Student: The target is a DUF3144 domain-containing protein from Gammaproteobacteria.

Target sequence: MSKTEAQQHHETMNRFIDLANEVKNEGVGTHVVSAALMTASAVYASYVAAGNEGGLNPSGIEKVVDAYRHQMEQIQEMKRAELQQKQQDQ

Starting binder: GVPGESSAEAAERRVVERNARKYVKILEAAAKDPSLSEELREQARRYIKEYEEIKRAGNLPLLFSLLLAMIPFVDIFLTD

Computed backbone of the complex, before any changes:
């Protein structure tokens, strides 16, 4: 079955979230789980983005941080739209 | 509208579609930019094609995943 990159992203992201919830249900505090996810992402982003150098210079770090910030903004904007609509429906 | 969609889901769809379109516009320019490698141009074209297919299908969770995937591609590889 040929999957699009969007399908792979969606399924892979959900697998990570499912694992995080499993770890939380085993008793690891959510602040620890959240911190671990942030660290894992930083490690993997360095691996993917470094090209021939194996590490990120300050400019490369800023680009990865900007990408994370932009993703957070999209998540929060969608959440605000949901909450505002629910308030209007009351 | 999308059959069976709640008003909250419709509000979310509008936000996601608007933001995904902004990124697709950047990718459309990138796909035609001769200063970029062919690899980057091909990836931009793949995202644009997927956007068109997913938007036509009306699959909101997948559209949001596409938006989230496009963001690091643009920020890390297309921004100078």
């Amino acid at each position: 079955m040929s999957k699009t990159e969007a399908q792979q992203h969606h399924e892979t992201m959900n697998r990570f979230i499912d694992l995080a919830n499993e770890v939380k249900n085993e008793g690891v505090g959510t602040h620890v789980v959240s911190a671990a996810l942030m660290t894992a992402s930083a490690v993997y982003a360095s691996y993917v983005a470094a090209g021939n150098e194996g590490g990120l210079n300050p400019s490369g770090i800023e680009k990865v941080v900007d990408a994370y910030r932009h993703q957070m903004e999209q998540i929060q904007e969608m959440k605000r739209a949901e909450l505002q609509q629910k308030q209007q429906d009351q | 509208g999308v059959p069976g969609e709640s008003s909250a889901e419709a509000a979310e769809r509008r936000v996601v579609e608007r933001n995904a379109r902004k990124y697709v516009k950047i990718l459309e320019a990138a796909a035609k930019d001769p200063s970029l490698s062919e690899e980057l141009r091909e990836q931009a074209r793949r995202y644009i094609k997927e956007y068109e297919e997913i938007k036509r299908a009306g699959n909101l969770p997948l559209l949001f995943s596409l938006l989230l995937a496009m963001i690091p591609f643009v920020d890390i590889f297309l921004t100078d």

Tutor: The binding verdicts come from computed assessments of predicted structures, so neither is measured.

Student: The first mutation is Ser65Leu, in the binder's third helix. The serine hydrogen-bonds to target His10 and rests against it. What happens?

Tutor: The design underperforms the starting binder in silico. It has no reliable bound arrangement, so the loss of that hydrogen bond is only a possible cause.

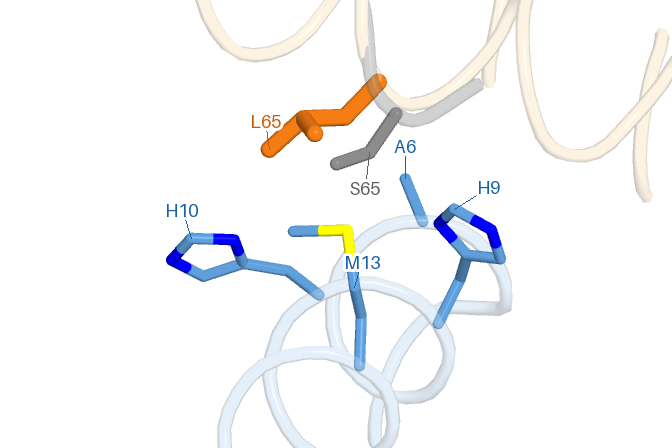
Ser65Leu, with the old side chain in gray, the new in orange, and target Ala6, His9, His10 and Met13 in blue. Throughout, dashed lines are the polar contacts of just the one model drawn; some don't hold up in repeat predictions, and the text doesn't count them.

Student: What about Thr79Tyr, at a loop residue making a backbone hydrogen bond with target Lys63?

Tutor: Predicted binding is about the same, so the start remains the incumbent. The bond survives, probably because it depends little on this side chain.

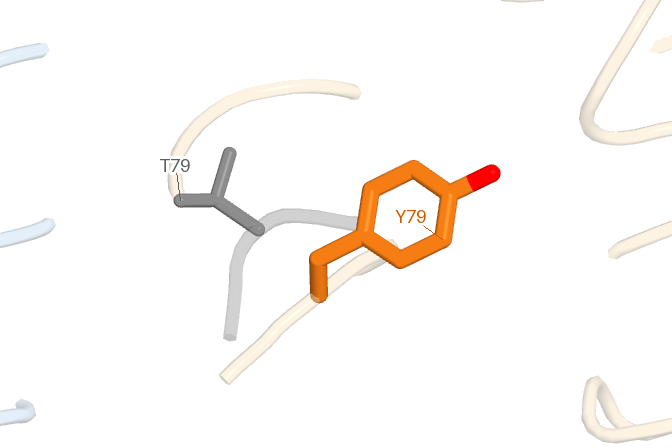
Thr79Tyr, with no target residue near enough to draw.

Student: In Tyr23Asn/Leu62Lys, the first-helix tyrosine grazes target His70, while the third-helix leucine sits against target Ala6, Gln7 and His10.

Tutor: That design is predicted to bind far more weakly, and cannot be placed with confidence. Putting a charge into the leucine's packing site may be costly, though neither mutation is isolated.

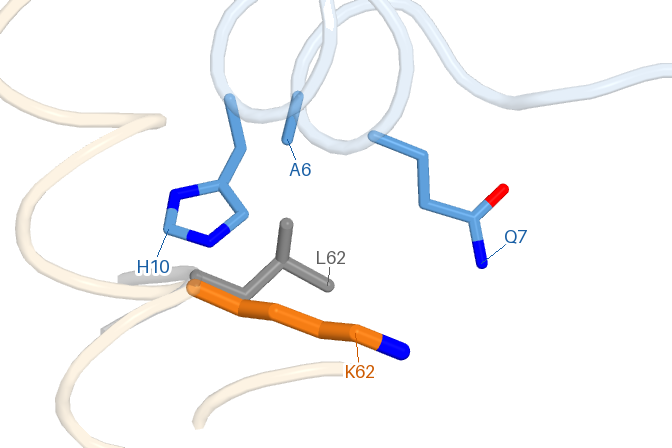
Leu62Lys beside target Ala6, Gln7 and His10.

Student: And Phe64Asp/Leu67Tyr? Both original residues touch target Gln74, and the phenylalanine also covers Ile75 and Met78.

Tutor: It underperforms by a wide margin in silico, with no dependable complex to inspect. Aspartate probably suits that greasy patch poorly, but the bulkier tyrosine could contribute.

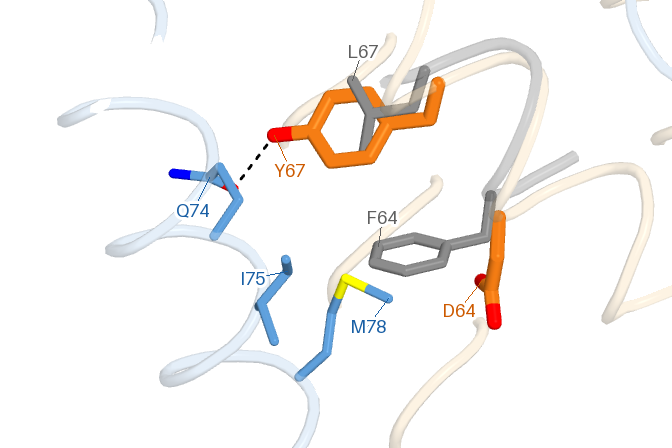
Phe64Asp/Leu67Tyr near target Gln74, Ile75 and Met78.

Student: How does Phe64Met fare against that same patch?

Tutor: It comes out roughly level in the predictions, and the incumbent stays. Methionine reaches the same target residues, suggesting that hydrophobic bulk matters more here than an aromatic ring.

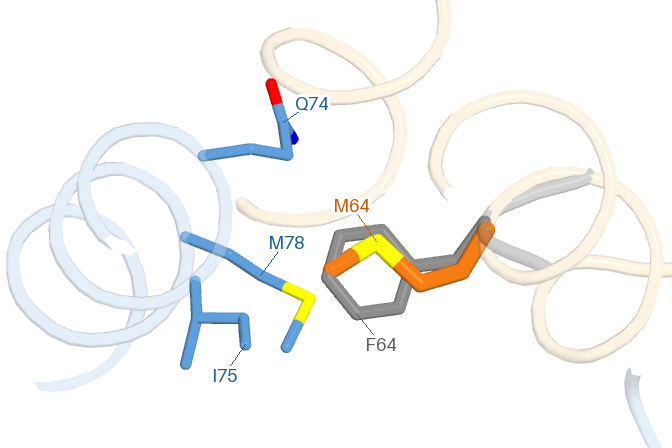
Phe64Met with target Gln74, Ile75 and Met78.

Student: Next is Leu62Ala/Asp75Gln. The leucine meets target Ala6, Gln7 and His10; the aspartate, further along the third helix, touches target Ala67 and hydrogen-bonds to His70.

Tutor: Binding is predicted to be much worse, and no trustworthy placement emerges. Shortening the leucine may remove useful packing, but its effect cannot be separated from the glutamine's.

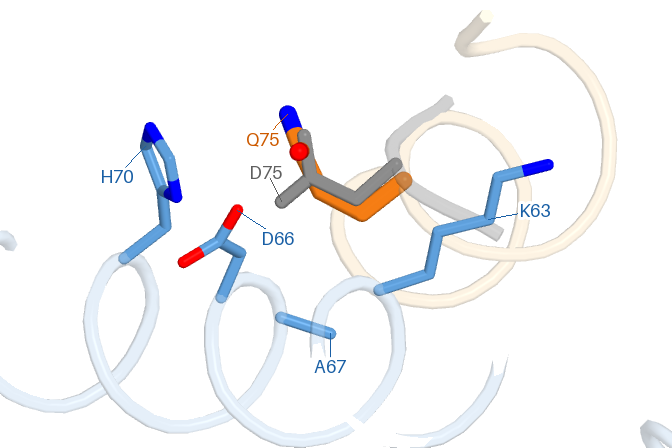
Asp75Gln near target Lys63, Asp66, Ala67 and His70.

Student: What of Glu12Gln/Asp75Tyr? It replaces that same aspartate, plus a first-helix glutamate lying against target Met78 and the like-charged Glu82.

Tutor: This is predicted to bind more tightly and becomes the incumbent. Binder Gln12 keeps the packing without the charge. Tyr75 retains the aspartate's contacts and also leans on target His70, while binder Ile76 gains target Ala49. Reduced repulsion and added ring packing could each help.

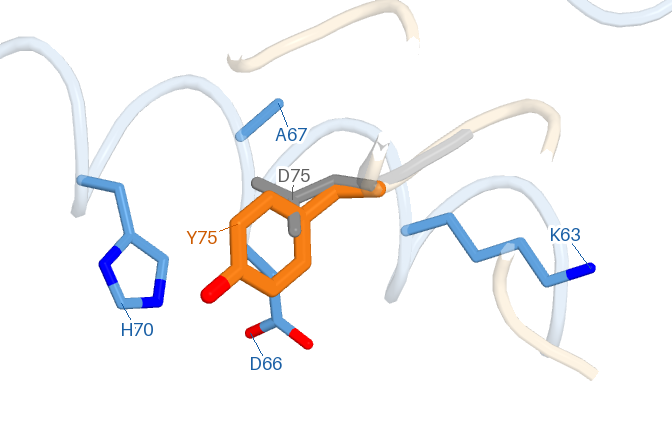
Asp75Tyr near target Lys63, Asp66, Ala67 and His70.

Student: Does Gln12Met change anything, given the glutamine's contacts with target Met78 and Glu82?

Tutor: Expected binding hardly moves, so Gln12 stays. Methionine keeps both contacts, and binder Ala8 and Ala11 gain some packing. Either uncharged side chain seems acceptable.

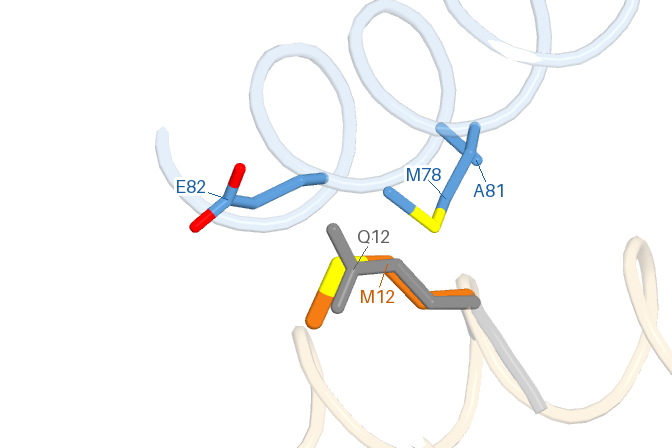
Gln12Met beside target Met78, Ala81 and Glu82.

Student: Pro72Asn/Thr79Tyr replaces a third-helix proline against target Gln71 and the threonine bonded to target Lys63.

Tutor: The pair is predicted to bind worse. Asn72 only brushes target Ala67 and Gln71, Tyr79 loses the bond, and binder Ile71 loses packing. Since Thr79Tyr alone is neutral in the starting binder, suspicion falls on asparagine, a poor helix former, or on the combination.

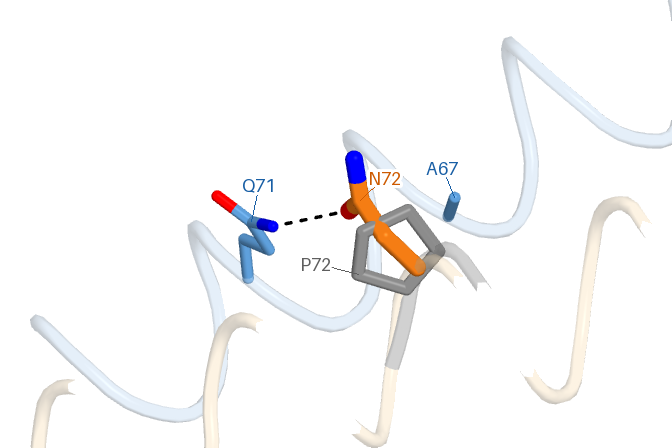
Pro72Asn with target Ala67 and Gln71.

Student: And Ser65Tyr/Ala69Gly, where the serine bonds to target His10 and the alanine touches target His9?

Tutor: It roughly ties the incumbent in silico and is not kept. Tyrosine gives up the bond but spreads over target His9, His10 and Met13, while glycine scarcely reaches His9. Gains and losses may cancel.

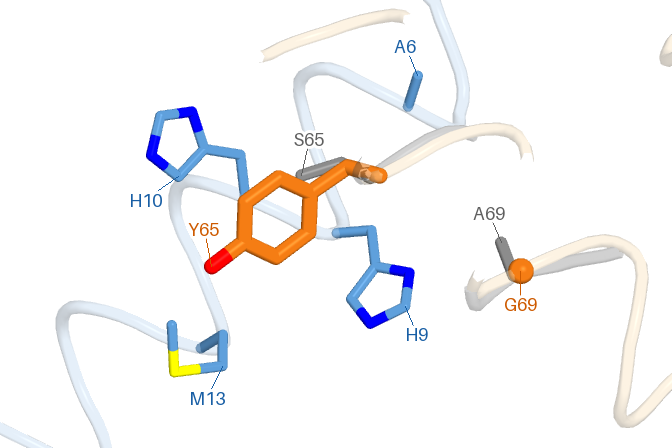
Ser65Tyr/Ala69Gly near target Ala6, His9, His10 and Met13.

Student: What does Ser65Asn do at that site beside target His10?

Tutor: It is predicted to bind more weakly. Yet asparagine hydrogen-bonds to both target His9 and His10, so the contacts do not explain the result.

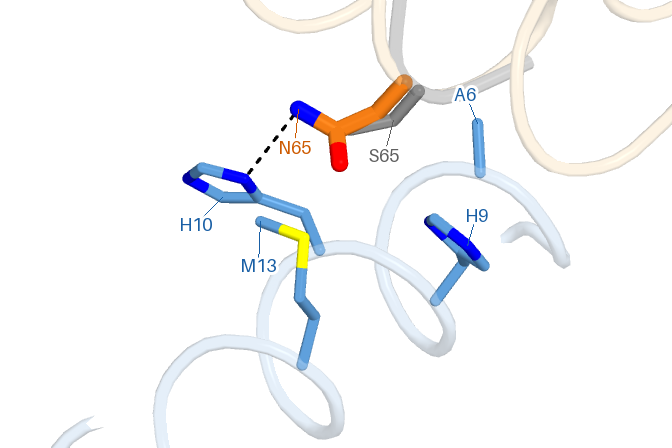
Ser65Asn near target Ala6, His9, His10 and Met13.

Student: In Arg46Tyr/Tyr75Glu, the second-helix arginine forms a salt bridge with target Glu5, and the original tyrosine engages target Ala67 and His70.

Tutor: This design underperforms in silico. Tyr46 trades the bridge for packing and a bond to Glu5's backbone. Glu75 keeps the tyrosine's contacts but brings negative charge near target Asp66. Either electrostatic change could hurt.

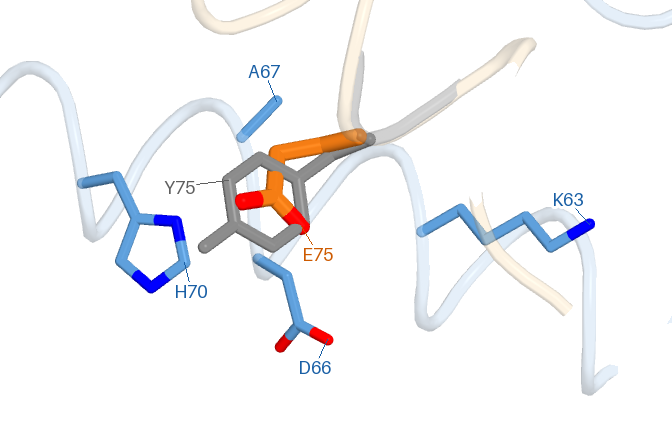
Tyr75Glu beside target Lys63, Asp66, Ala67 and His70.

Student: How about Arg46Ala/Ile76Leu? It alters the same bridging arginine and a third-helix isoleucine nestled against target Ala49 and Val64.

Tutor: Weaker binding is predicted. Ala46 has no lasting target contact, and binder Gln43 loses its bond to target Glu5. Leu76 keeps target Val64 but exchanges Ala49 for Lys63. The lost polar contacts or the altered branching may be responsible.

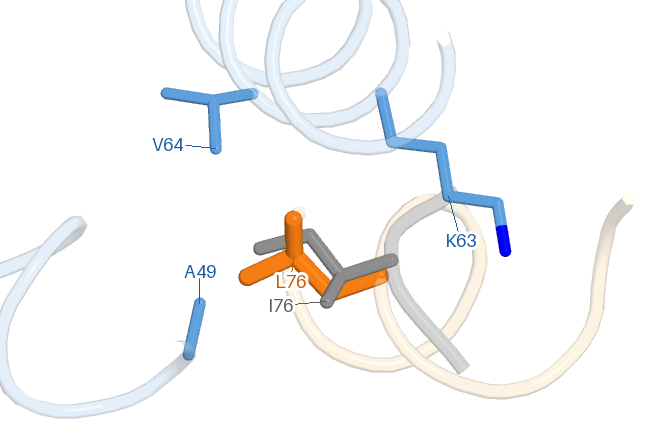
Ile76Leu with target Ala49, Lys63 and Val64.

Student: And Ile76His alone, at that site by target Ala49 and Val64?

Tutor: It is expected to bind worse than the incumbent. Histidine holds only Val64, suggesting that a polar ring fits this nonpolar surface less well.

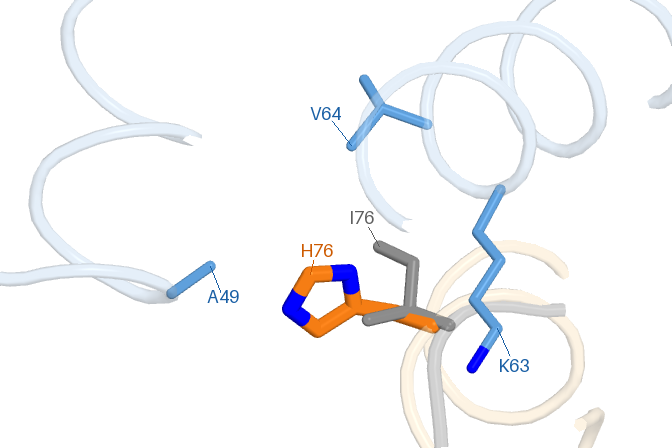
Ile76His with target Ala49, Lys63 and Val64.

Student: Ser7Tyr/Arg46Glu changes a first-helix serine that touches target Gln85 and bonds to Asp89, along with the arginine paired with target Glu5.

Tutor: In silico, it underperforms. Tyr7 keeps Gln85 but drops the bond, Glu46 makes no stable contact, and binder Gln43 again lets go of Glu5. Every replacement of Arg46 has a companion mutation, so the arginine's value remains an inference.

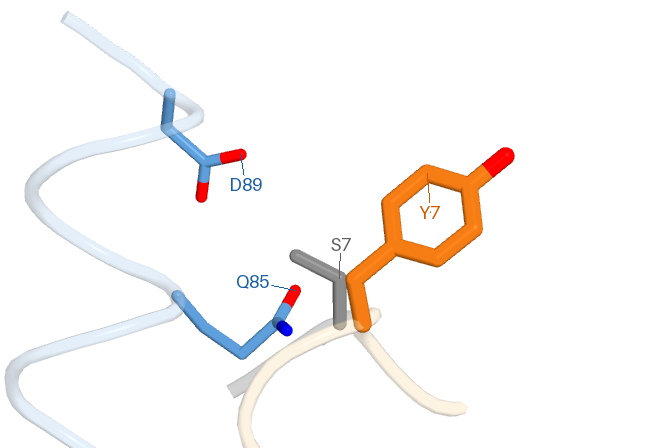
Ser7Tyr beside target Gln85 and Asp89.

Student: What about Ala8Val/Pro72Ala? The first-helix alanine lies against target Glu82 and Gln85, the proline against target Gln71.

Tutor: It outperforms the incumbent in silico and replaces it. Val8 keeps the same partners, while Ala72 only skims target Ala67 and Gln71. Other contacts shift both ways, with binder Ile76 swapping target Ala49 for Ala67. Valine may fill space better, or alanine may regularize the helix; neither can be credited alone.

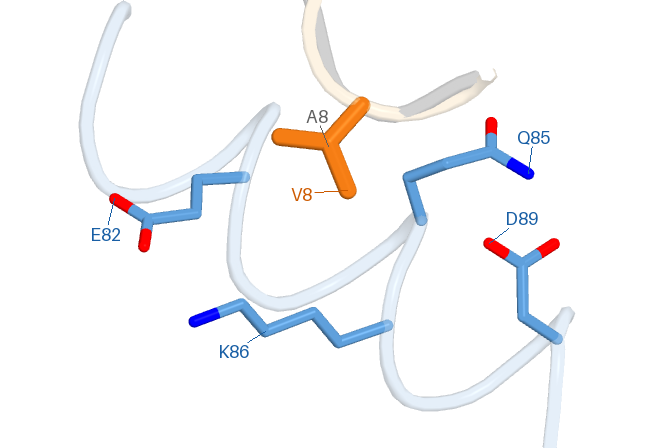
Ala8Val near target Glu82, Gln85, Lys86 and Asp89.

Student: In Val15Arg/Ala69Ser, the first-helix valine contacts target Glu77, and the third-helix alanine contacts target His9.

Tutor: The prediction is for worse binding. Both contacts persist, but arginine forms no salt bridge with Glu77. Binder Ser7 loses target Gln85 and Asp89, and Val8 loses target Glu82, perhaps because the first helix shifts.

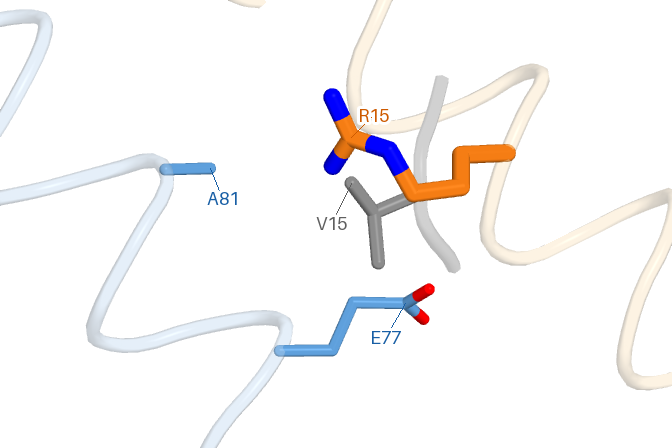
Val15Arg beside target Glu77 and Ala81.

Student: And Ala69Leu, at that alanine against target His9?

Tutor: It is predicted to bind better and is kept. Leucine reaches target Glu5 as well as His9, and binder Tyr47 gains packing and a hydrogen bond with Glu5. The broader coverage apparently outweighs losses that include binder Arg46's salt bridge and Ser65's bond to target His10.

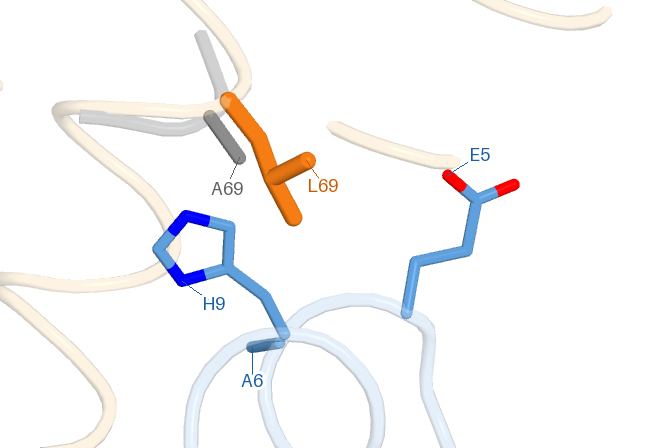
Ala69Leu with target Glu5, Ala6 and His9.

Student: Which design is best overall?

Tutor: This incumbent, carrying Ala8Val/Glu12Gln/Ala69Leu/Pro72Ala/Asp75Tyr. It is predicted to bind far better than the start, with a confidently modelled interface.

Its sequence: GVPGESSVEAAQRRVVERNARKYVKILEAAAKDPSLSEELREQARRYIKEYEEIKRAGNLPLLFSLLLLMIAFVYIFLTD

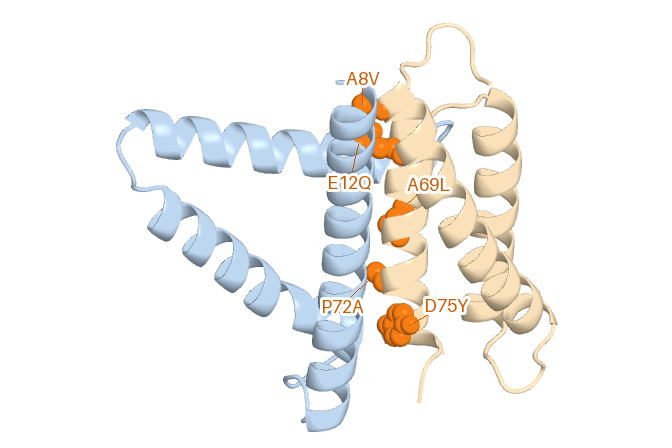
The final complex, with the target pale blue, the binder pale orange and the changed side chains as orange spheres.

Student: So what does this target want from a binder?

Tutor: The predictions favor a largely hydrophobic face on the third helix. That means Leu62 against target Gln7 and His10, phenylalanine or methionine at 64 over target Ile75 and Met78, Leu68 and Leu69 by target His9, and Ile76 on a nonpolar patch. Leu69 is the only gain isolated by a single mutation; Tyr75 against target His70, an uncharged residue at 12, Val8 and Ala72 are favored within pairs.

Polar contacts surround that face in the model: binder Ser7 with target Asp89, binder Arg18 and Asn19 with target Glu77, and binder Gln43, Tyr47 and Glu50 with target Glu5.

The predictions disfavor leucine or asparagine in place of binder Ser65, and histidine at 76. Less directly, they argue against charge at 62 or 64, shrinking Leu62, and placing acidic side chains near target Asp66 or Glu82.